# Fitting a helical minibinder to RimM

The surface covered by the binder in this study was a stretch of strands and adjoining loops on ribosome maturation factor RimM from a Tissierellia bacterium. The binder, 70 residues long, lay across it as two helices joined by a loop. All structures and binding effects described here were computed, and none was measured.

Target sequence: MIAIGKLVKAVGLKGEIKLYPYSPEPSCYEGCQVFIDGAGYTLDQFRQHKGMGFMKLAGYETIEDIEHLIDQEVFMQRDDITLEEDEYLITELIGTSVVTEDGEKLGLIQDVLSHGGNDILVVQGQEEILIPMVAEFVTDIDLTTGIIVVRLIEGLR

Starting binder sequence: GESIREELRELIRERVKALNRLMAEFRETRKKLAESDDDEELYKKYKKIEKEIRKVQPELIALYKALLNQ

Predicted complex (target, then binder):
């Protein structure tokens, strides 16, 4: 299960719900299954506006129908998400261990900034380290082991 | 002997500091935008910060590459 965002409030009177997306390109699409508090729903409509998402769930047509869903996270099954070969889900990067080519542990990925061109890894160890996600600095990504290898240069610490 | 390397390190530190500040503002602005109702001024702020981050990132990458070549 992959968290795609958090439902923040009702929009209008017809059951539309505002989503705070965890990614600038949410993985959800019309007709997909989403899961909220362990229950499955069919996503009937999805639109983006000013950096936020707006969802309609099939069969949920009033504020009363959806008010219990507010403040809940929205999930999708990983198998319902298609990625290009070089793409990663930000939520799969969070918590991954970052090590240097020499094996020194720098910390864990706390956040990924993805709105500024190349993604930047926010690595939290003893100190916070910002590492641009480019081949010159990120030499290996292994989500199976949960390890990302980086080339540490003088000045990053 | 190491004056060019030290100049590059100082420029990197300045860019990292700027990026950290921009990222903190970006996170706070996104949070406010989620809580707002179609707030045009918050969205303009969000886009302005995003644009500034996009300017700083390639500068930082270029500085790191320059340091690697020293």
């Amino acid at each position: 299960m992959i968290a795609i965002g958090k439902l923040v409030k009702a929009v209008g009177l017809k059951g539309e719900i505002k989503l705070y997306p965890y990614s600038p390109e949410p993985s959800c699409y019309e007709g997909c299954q989403v899961f909220i508090d362990g229950a499955g729903y069919t996503l009937d409509q999805f639109r983006q506006h000013k950096g936020m998402g707006f969802m309609k769930l099939a069969g949920y047509e009033t504020i009363e129908d959806i008010e219990h869903l507010i403040d809940q996270e929205v999930f999708m099954q990983r198998d319902d998400i298609t990625l290009e070969e070089d793409e990663y889900l930000i939520t799969e990067l969070i918590g991954t261990s970052v090590v240097t080519e020499d094996g020194e542990k720098l910390g864990l990925i706390q956040d990924v900034l993805s709105h500024g061109g190349n993604d930047i890894l926010v690595v939290q160890g003893q100190e916070e380290i910002l590492i641009p996600m480019v081949a010159e600095f990120v030499t290996d990504i292994d989500l199976t082991t949960g390890i990302i290898v980086v080339r540490l240069i003088e000045g990053l610490r | 002997g190491e004056s060019i390397r030290e100049e590059l390190r100082e420029l990197i530190r300045e860019r990292v500091k700027a990026l950290n500040r921009l990222m903190a503002e970006f996170r706070e602005t996104r949070k406010k935008l989620a809580e707002s109702d179609d707030d045009e001024e918050l969205y303009k702020k969000y886009k302005k910060i995003e644009k500034e981050i996009r300017k700083v990132q390639p500068e930082l990458i270029a500085l790191y590459k320059a340091l690697l070549n020293q």

Each variant was made by replacing binder residues in the best design so far and was compared with that design.

## Variant 1

The paired replacements Lys31Gln and Gln57Met were computed to be favorable, and both were kept. On the second helix, Gln57 had hydrogen-bonded to the backbone of target Asn118 and rested on Ile120. Methionine gave up that bond but spread across target Leu113, His115, Asn118, Asp119 and Ile120. On the first helix, Gln31 only grazed target Tyr20, where lysine had made no lasting contact. The broader packing at position 57 was the likelier cause, although this variant could not separate the two.

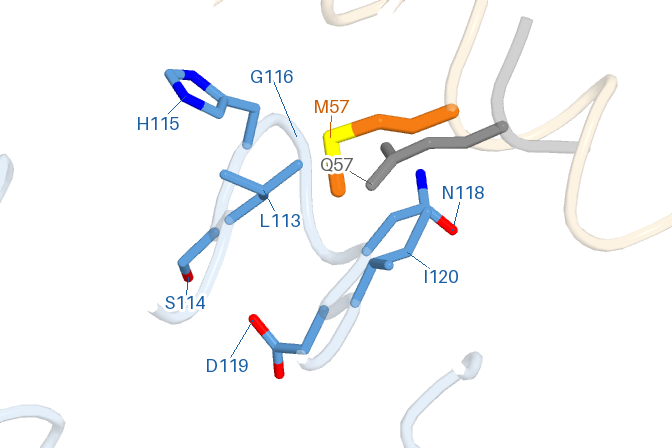
Gln57Met beside target Leu113, His115, Asn118 and Ile120, with the old side chain gray, the new one orange and target residues blue. In every panel, a dashed line is a polar contact in that particular model; the discussion ignores those that don't recur across predictions.

## Variant 2

The calculation favored Ile53Met, which was carried forward. Isoleucine, one helical turn from Met57, had packed against target His115; methionine reached Leu113 as well. A longer, unbranched side chain probably adapted more easily to this patch.

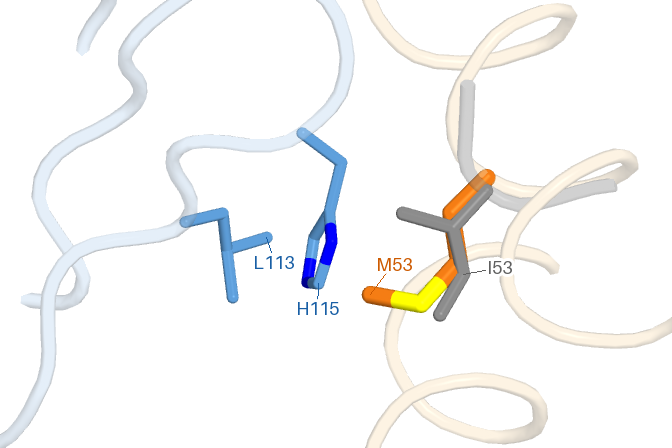
Ile53Met with target Leu113 and His115.

## Variant 3

Leu68Asp was computed to be strongly unfavorable and was discarded. Near the end of the second helix, leucine had lain against target Glu136, Phe137 and Ile153, whereas aspartate found no steady partner. Lost nonpolar packing, with an uncompensated charge near Glu136, offered a plausible explanation in this setting.

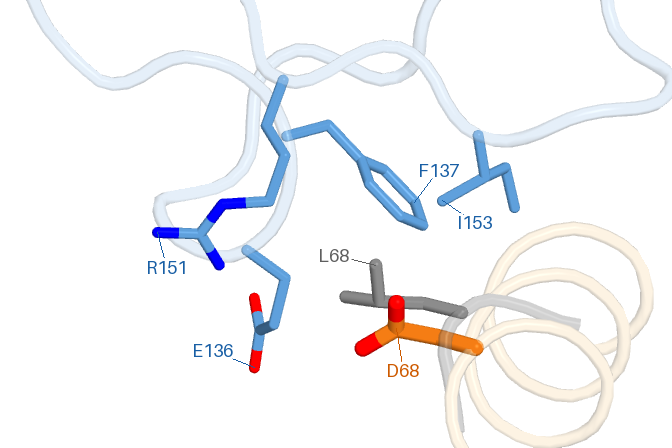
Leu68Asp near target Glu136, Phe137, Arg151 and Ile153.

## Variant 4

Together, Asn20Phe, Met57Asn and Lys65Ile were disfavored by the calculation, and none was kept. Phe20 exchanged a hydrogen bond to target Glu128 for packing on Glu128 and Leu130. Asn57 bonded to the backbone of target His115 and still met Ile120, but covered less surface than methionine. Ile65 lost the salt bridge to target Glu136 and merely brushed Phe137. Any of these changes could have contributed.

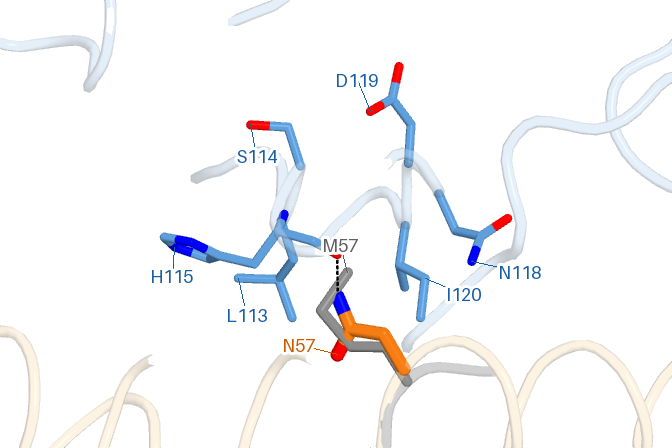
Met57Asn among target Leu113, His115, Asn118 and Ile120.

## Variant 5

Arg30Thr, Glu50Gln and Pro58Tyr were computed to be highly unfavorable as a set and were dropped. Arg30 had hydrogen-bonded to target Tyr20 and the backbone of Pro21; the short threonine retained only packing on Tyr20. Gln50 and Tyr58 scarcely reached target His115 and Asn118, respectively, on which their predecessors had rested. Contact thinned at all three positions, so no single cause stood out.

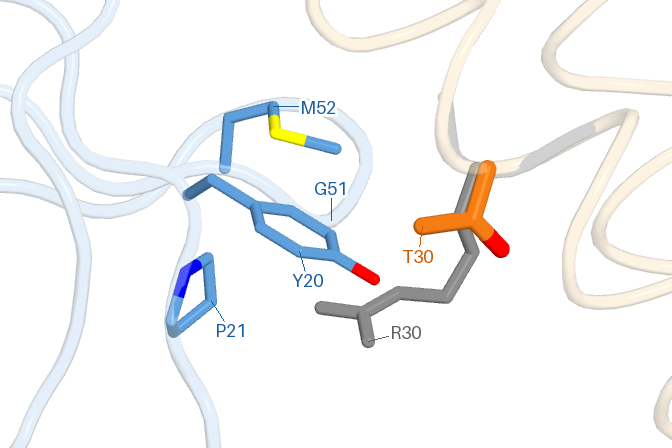
Arg30Thr with target Tyr20, Pro21, Gly51 and Met52.

## Variant 6

The calculation strongly disfavored Met53Phe with Tyr64Phe, and the pair was set aside. Phe53 lost target Leu113 and hardly met His115, suggesting that a rigid ring fitted poorly where methionine had lain. Phe64 still packed on target Pro132, Phe137 and Leu156, but lacked the hydroxyl that had bonded to the backbone of Leu130. The share of each replacement remained unknown.

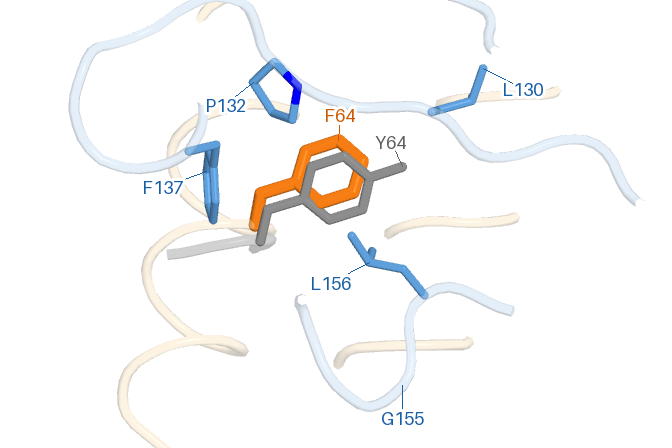
Tyr64Phe against target Leu130, Pro132, Phe137 and Leu156.

## Variant 7

Met23Arg, on the first helix, was computed to be favorable and joined the best design so far. Arginine preserved methionine's packing on target Leu113, extended it to Val122 and formed a salt bridge with Glu128. Its hydrocarbon stem and charged tip appeared well matched to a nonpolar patch bordered by an acid. The gain came even though binder Asn20 lost its bond to Glu128 and binder Met53 its contact with Leu113.

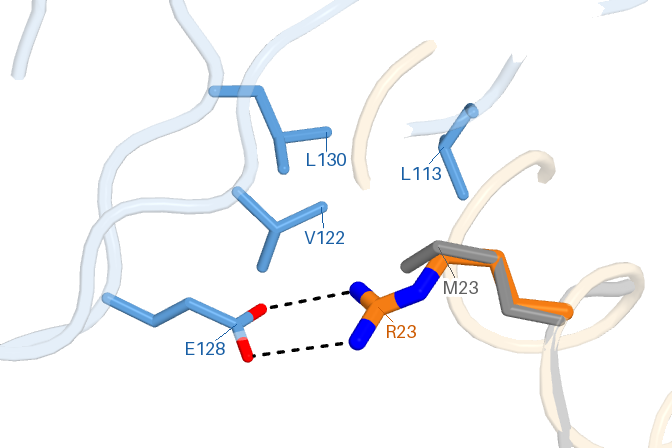
Met23Arg with target Leu113, Val122 and Glu128.

## Variant 8

Met57Gln, which restored the starting residue, was disfavored by the calculation, so methionine stayed. Glutamine hydrogen-bonded to the backbone of target Leu113, His115, Gly116 and Asn118, but no longer packed on Asn118 or Asp119, and neighboring binder residues also lost contacts. A polar group must shed water to enter an interface, and the new bonds may not have repaid that cost. This single replacement supported the importance of methionine in variant 1.

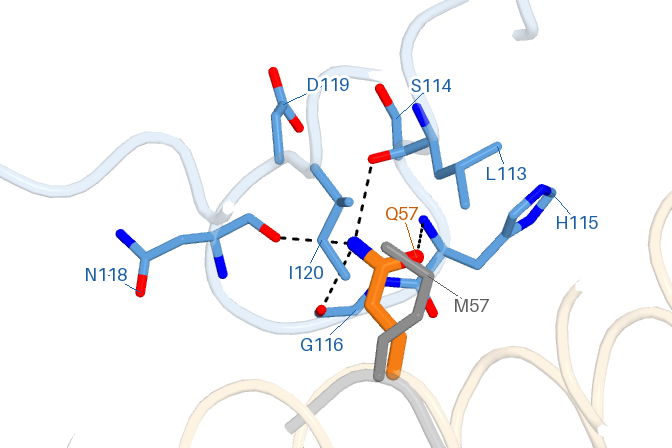
Met57Gln alongside target residues Leu113 through Gly116 and Asn118 through Ile120.

## Variant 9

Leu33Met combined with Leu68Asp was computed to be about neutral and was not adopted. Met33 kept the backbone hydrogen bond to target Lys18 and added packing on Met52. This time Asp68 lay against target Phe137 and Ile153 and formed a salt bridge with Arg151. The contrast with variant 3 suggested that aspartate was tolerable when it found a charged partner, although Met33 may also have offset a loss.

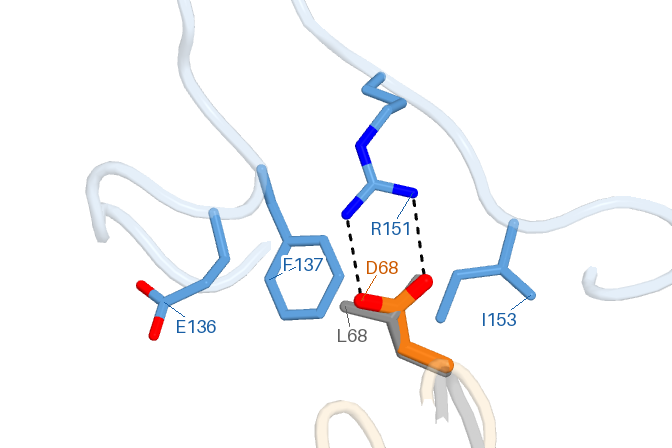
Leu68Asp with target Phe137, Arg151 and Ile153.

## Variant 10

Arg30Phe, Leu60Phe and Leu68Gly were jointly favored by the calculation, and all three were carried forward. Phe30 traded arginine's hydrogen bonds for packing across target Tyr20, Pro21, Gly51 and Met52. On the second helix, Leu60 had only skimmed target Ile120 and Leu130; phenylalanine settled on both and on Pro132. Gly68 surrendered most of leucine's contact.

The two rings, each covering a largely nonpolar patch, plausibly outweighed that loss, but neither was tested alone. Binder Tyr64 also lost its bond to the backbone of target Leu130, so that bond was apparently dispensable here.

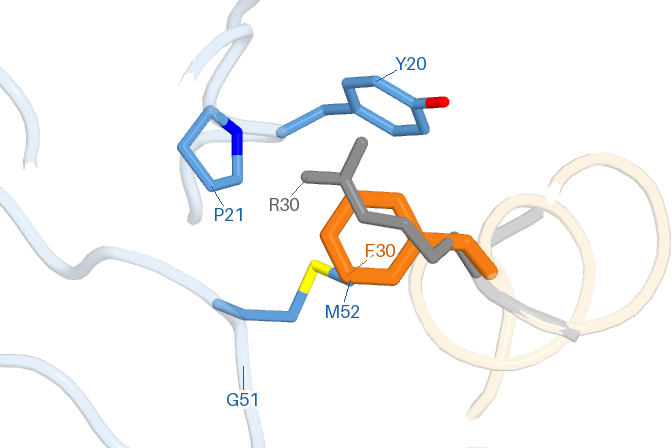
Arg30Phe over target Tyr20, Pro21, Gly51 and Met52.

## Variant 11

Leu19His with Gln31Phe was computed to be severely unfavorable and was rejected. Leu19 had packed on target Leu130, while Gln31 had lightly touched target Tyr20. The variant could not be placed reliably on the target, leaving no new contacts to interpret. A polar histidine may have been ill suited to the nonpolar site, but Phe31 could not be excluded as the cause.

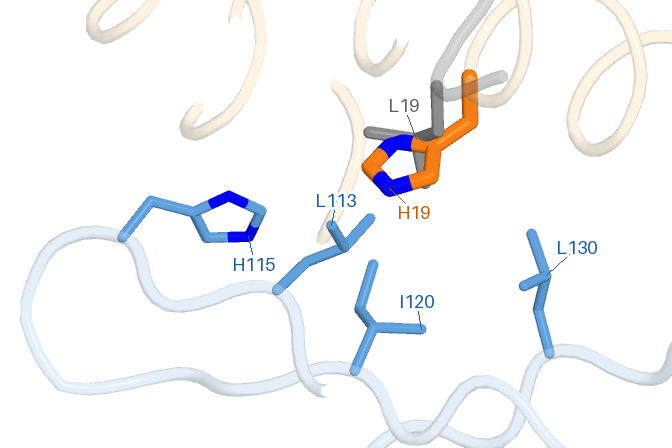
Leu19His near target Leu113, His115, Ile120 and Leu130.

## Variant 12

The calculation was essentially indifferent to Arg9Ile plus Lys65Phe, and neither was retained. Ile9 kept arginine's packing on target Gly155 and Leu156 but lost its bond to the backbone of Glu154, which binder Arg5 took up. Phe65 widened lysine's contact from target Val134 to include Glu136 and Phe137.

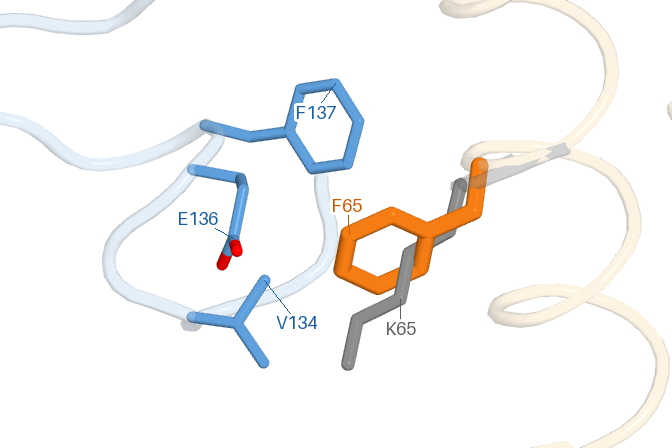
Lys65Phe, made together with Arg9Ile, beside target Val134, Glu136 and Phe137.

## Variant 13

Alone, Lys65Phe was also computed to be neutral, and lysine remained. The ring again covered target Val134, Glu136 and Phe137, while binder Arg54, Met57 and Pro58 lost packing around target Gly116 and Asn118. Gains at one end of the helix may have been canceled farther along it.

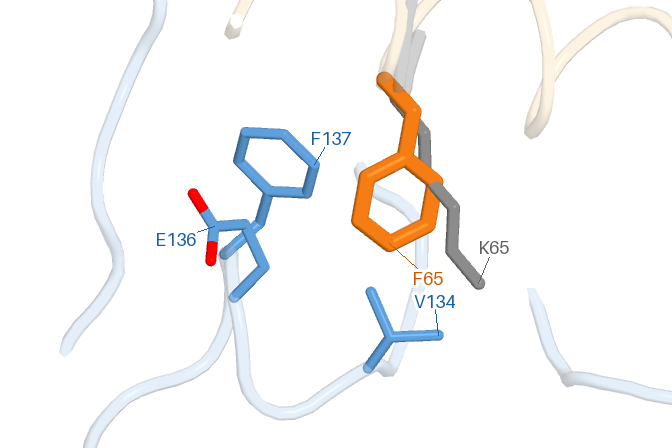
Lys65Phe alone, beside target Val134, Glu136 and Phe137.

## Variant 14

Asn20Leu was neither favored nor disfavored by the calculation and was left out. Leucine packed on target Glu128 and Leu130, which asparagine had only brushed. The contacts did not explain why this closer fit brought no predicted benefit.

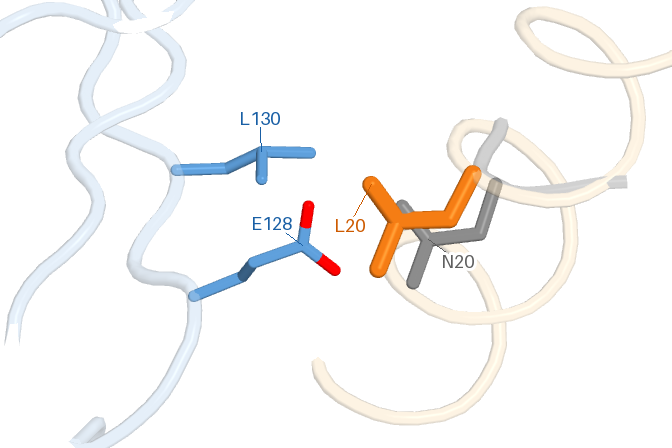
Asn20Leu with target Glu128 and Leu130.

## Variant 15

By itself, Arg9Ile made little computed difference and was not kept. Packing on target Gly155 and Leu156 persisted, and binder Arg5 again took over the bond to the backbone of target Glu154. Position 9 therefore did not seem to need a charge.

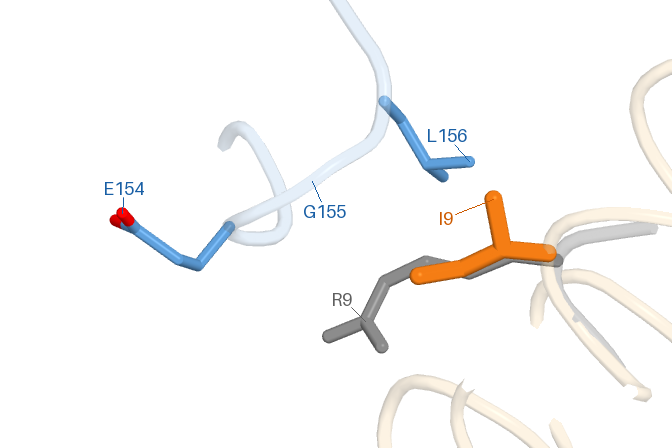
Arg9Ile near target Glu154, Gly155 and Leu156.

## Variant 16

Arg54Glu was computed to be roughly neutral, so arginine stayed. Glutamate packed on target His115 and Gly116 just as arginine had. With no salt bridge at stake, the sign of the charge appeared unimportant.

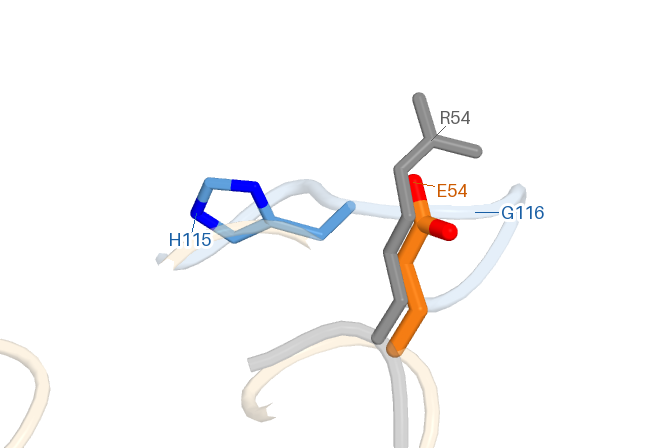
Arg54Glu against target His115 and Gly116.

## Variant 17

The calculation showed no clear preference for Arg54Asn, which was likewise passed over. Asparagine exchanged the packing on target His115 and Gly116 for a hydrogen bond to the backbone of Gly116. This position evidently accepted quite different polar side chains.

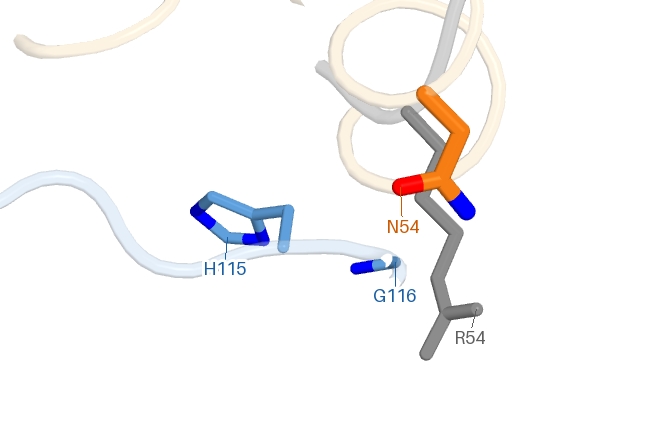
Arg54Asn against target His115 and Gly116.

## Variant 18

Gln31Leu, Glu50Tyr and Pro58Ile together were computed to be unfavorable and were discarded. Leu31 gained packing on target Tyr20, but Tyr50 replaced a hydrogen bond to target His115 with packing, and Ile58 scarcely reached target Asn118. Binder Phe26 also lost contact with His115. As in variant 5, disturbance around His115 and Asn118 was a possible cause.

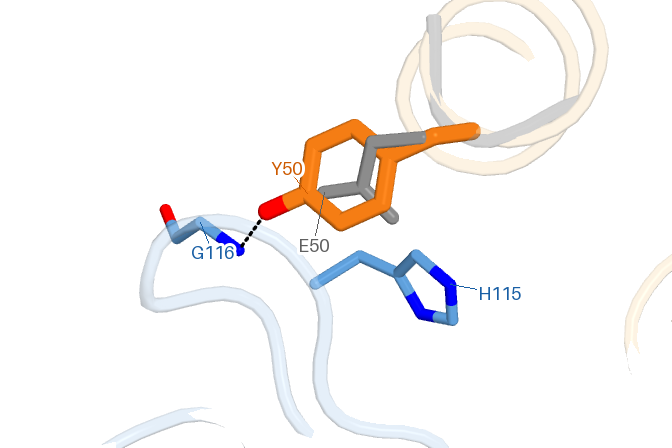
Glu50Tyr with target His115 and Gly116.

## Variant 19

The combination of Arg23Tyr, Glu35Asp and Glu40Ala was disfavored by the calculation and was not adopted. Tyr23 bonded to target Asp111 and still packed on Leu113, but lost Val122 and the salt bridge to Glu128. Ala40, early in the second helix, gave up a salt bridge to target Lys50. Asp35 preserved the backbone bond to target Lys9, making the lost charge pairs the likelier explanation.

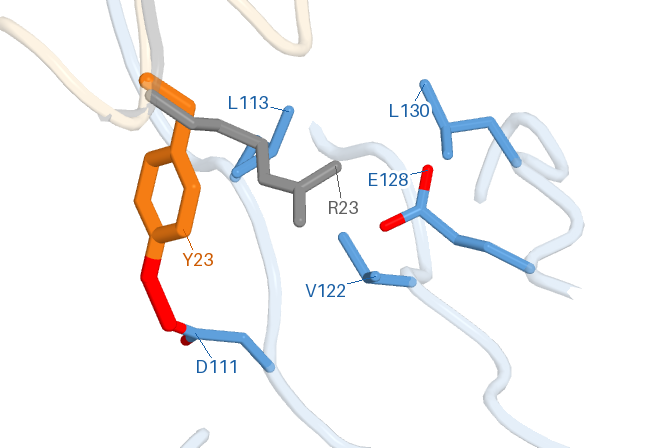
Arg23Tyr among target Asp111, Leu113, Val122 and Glu128.

## What this surface wanted from a binder

Variant 10 was the best design overall, with a confidently modelled interface and predicted binding far more favorable than that of the start. It carried Met23Arg, Arg30Phe, Lys31Gln, Ile53Met, Gln57Met, Leu60Phe and Leu68Gly.

Final binder sequence: GESIREELRELIRERVKALNRLRAEFRETFQKLAESDDDEELYKKYKKIEKEMRKVMPEFIALYKALGNQ

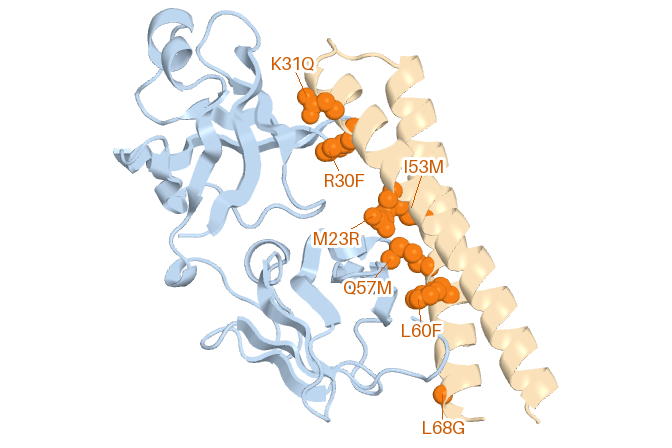
The final complex, with the target pale blue, the binder pale orange and side chains that differ from the start as orange spheres.

The predictions most clearly favored flexible, nonpolar methionines at binder positions 53 and 57, over the target region of Leu113, His115 and Ile120, and arginine at 23, reaching across target Leu113 and Val122 to Glu128. As part of a joint change, they also favored phenylalanine at 30, against target Tyr20 and Met52, and at 60, against target Ile120, Leu130 and Pro132. Binder Leu19 and Tyr64 supplied further packing, while binder Asp37, Asp38 and Glu40 paired with target Lys9 and Lys50. Binder positions 9, 20, 54 and 65 tolerated the single replacements tried, without gain.

The predictions argued against a polar amide at binder position 57 and an unpaired aspartate at 68. Less certainly, because the changes came in groups, they discouraged histidine at 19, threonine at 30, phenylalanine at 53, replacing Glu50 and Pro58, and removing the salt bridges of Arg23 and Glu40.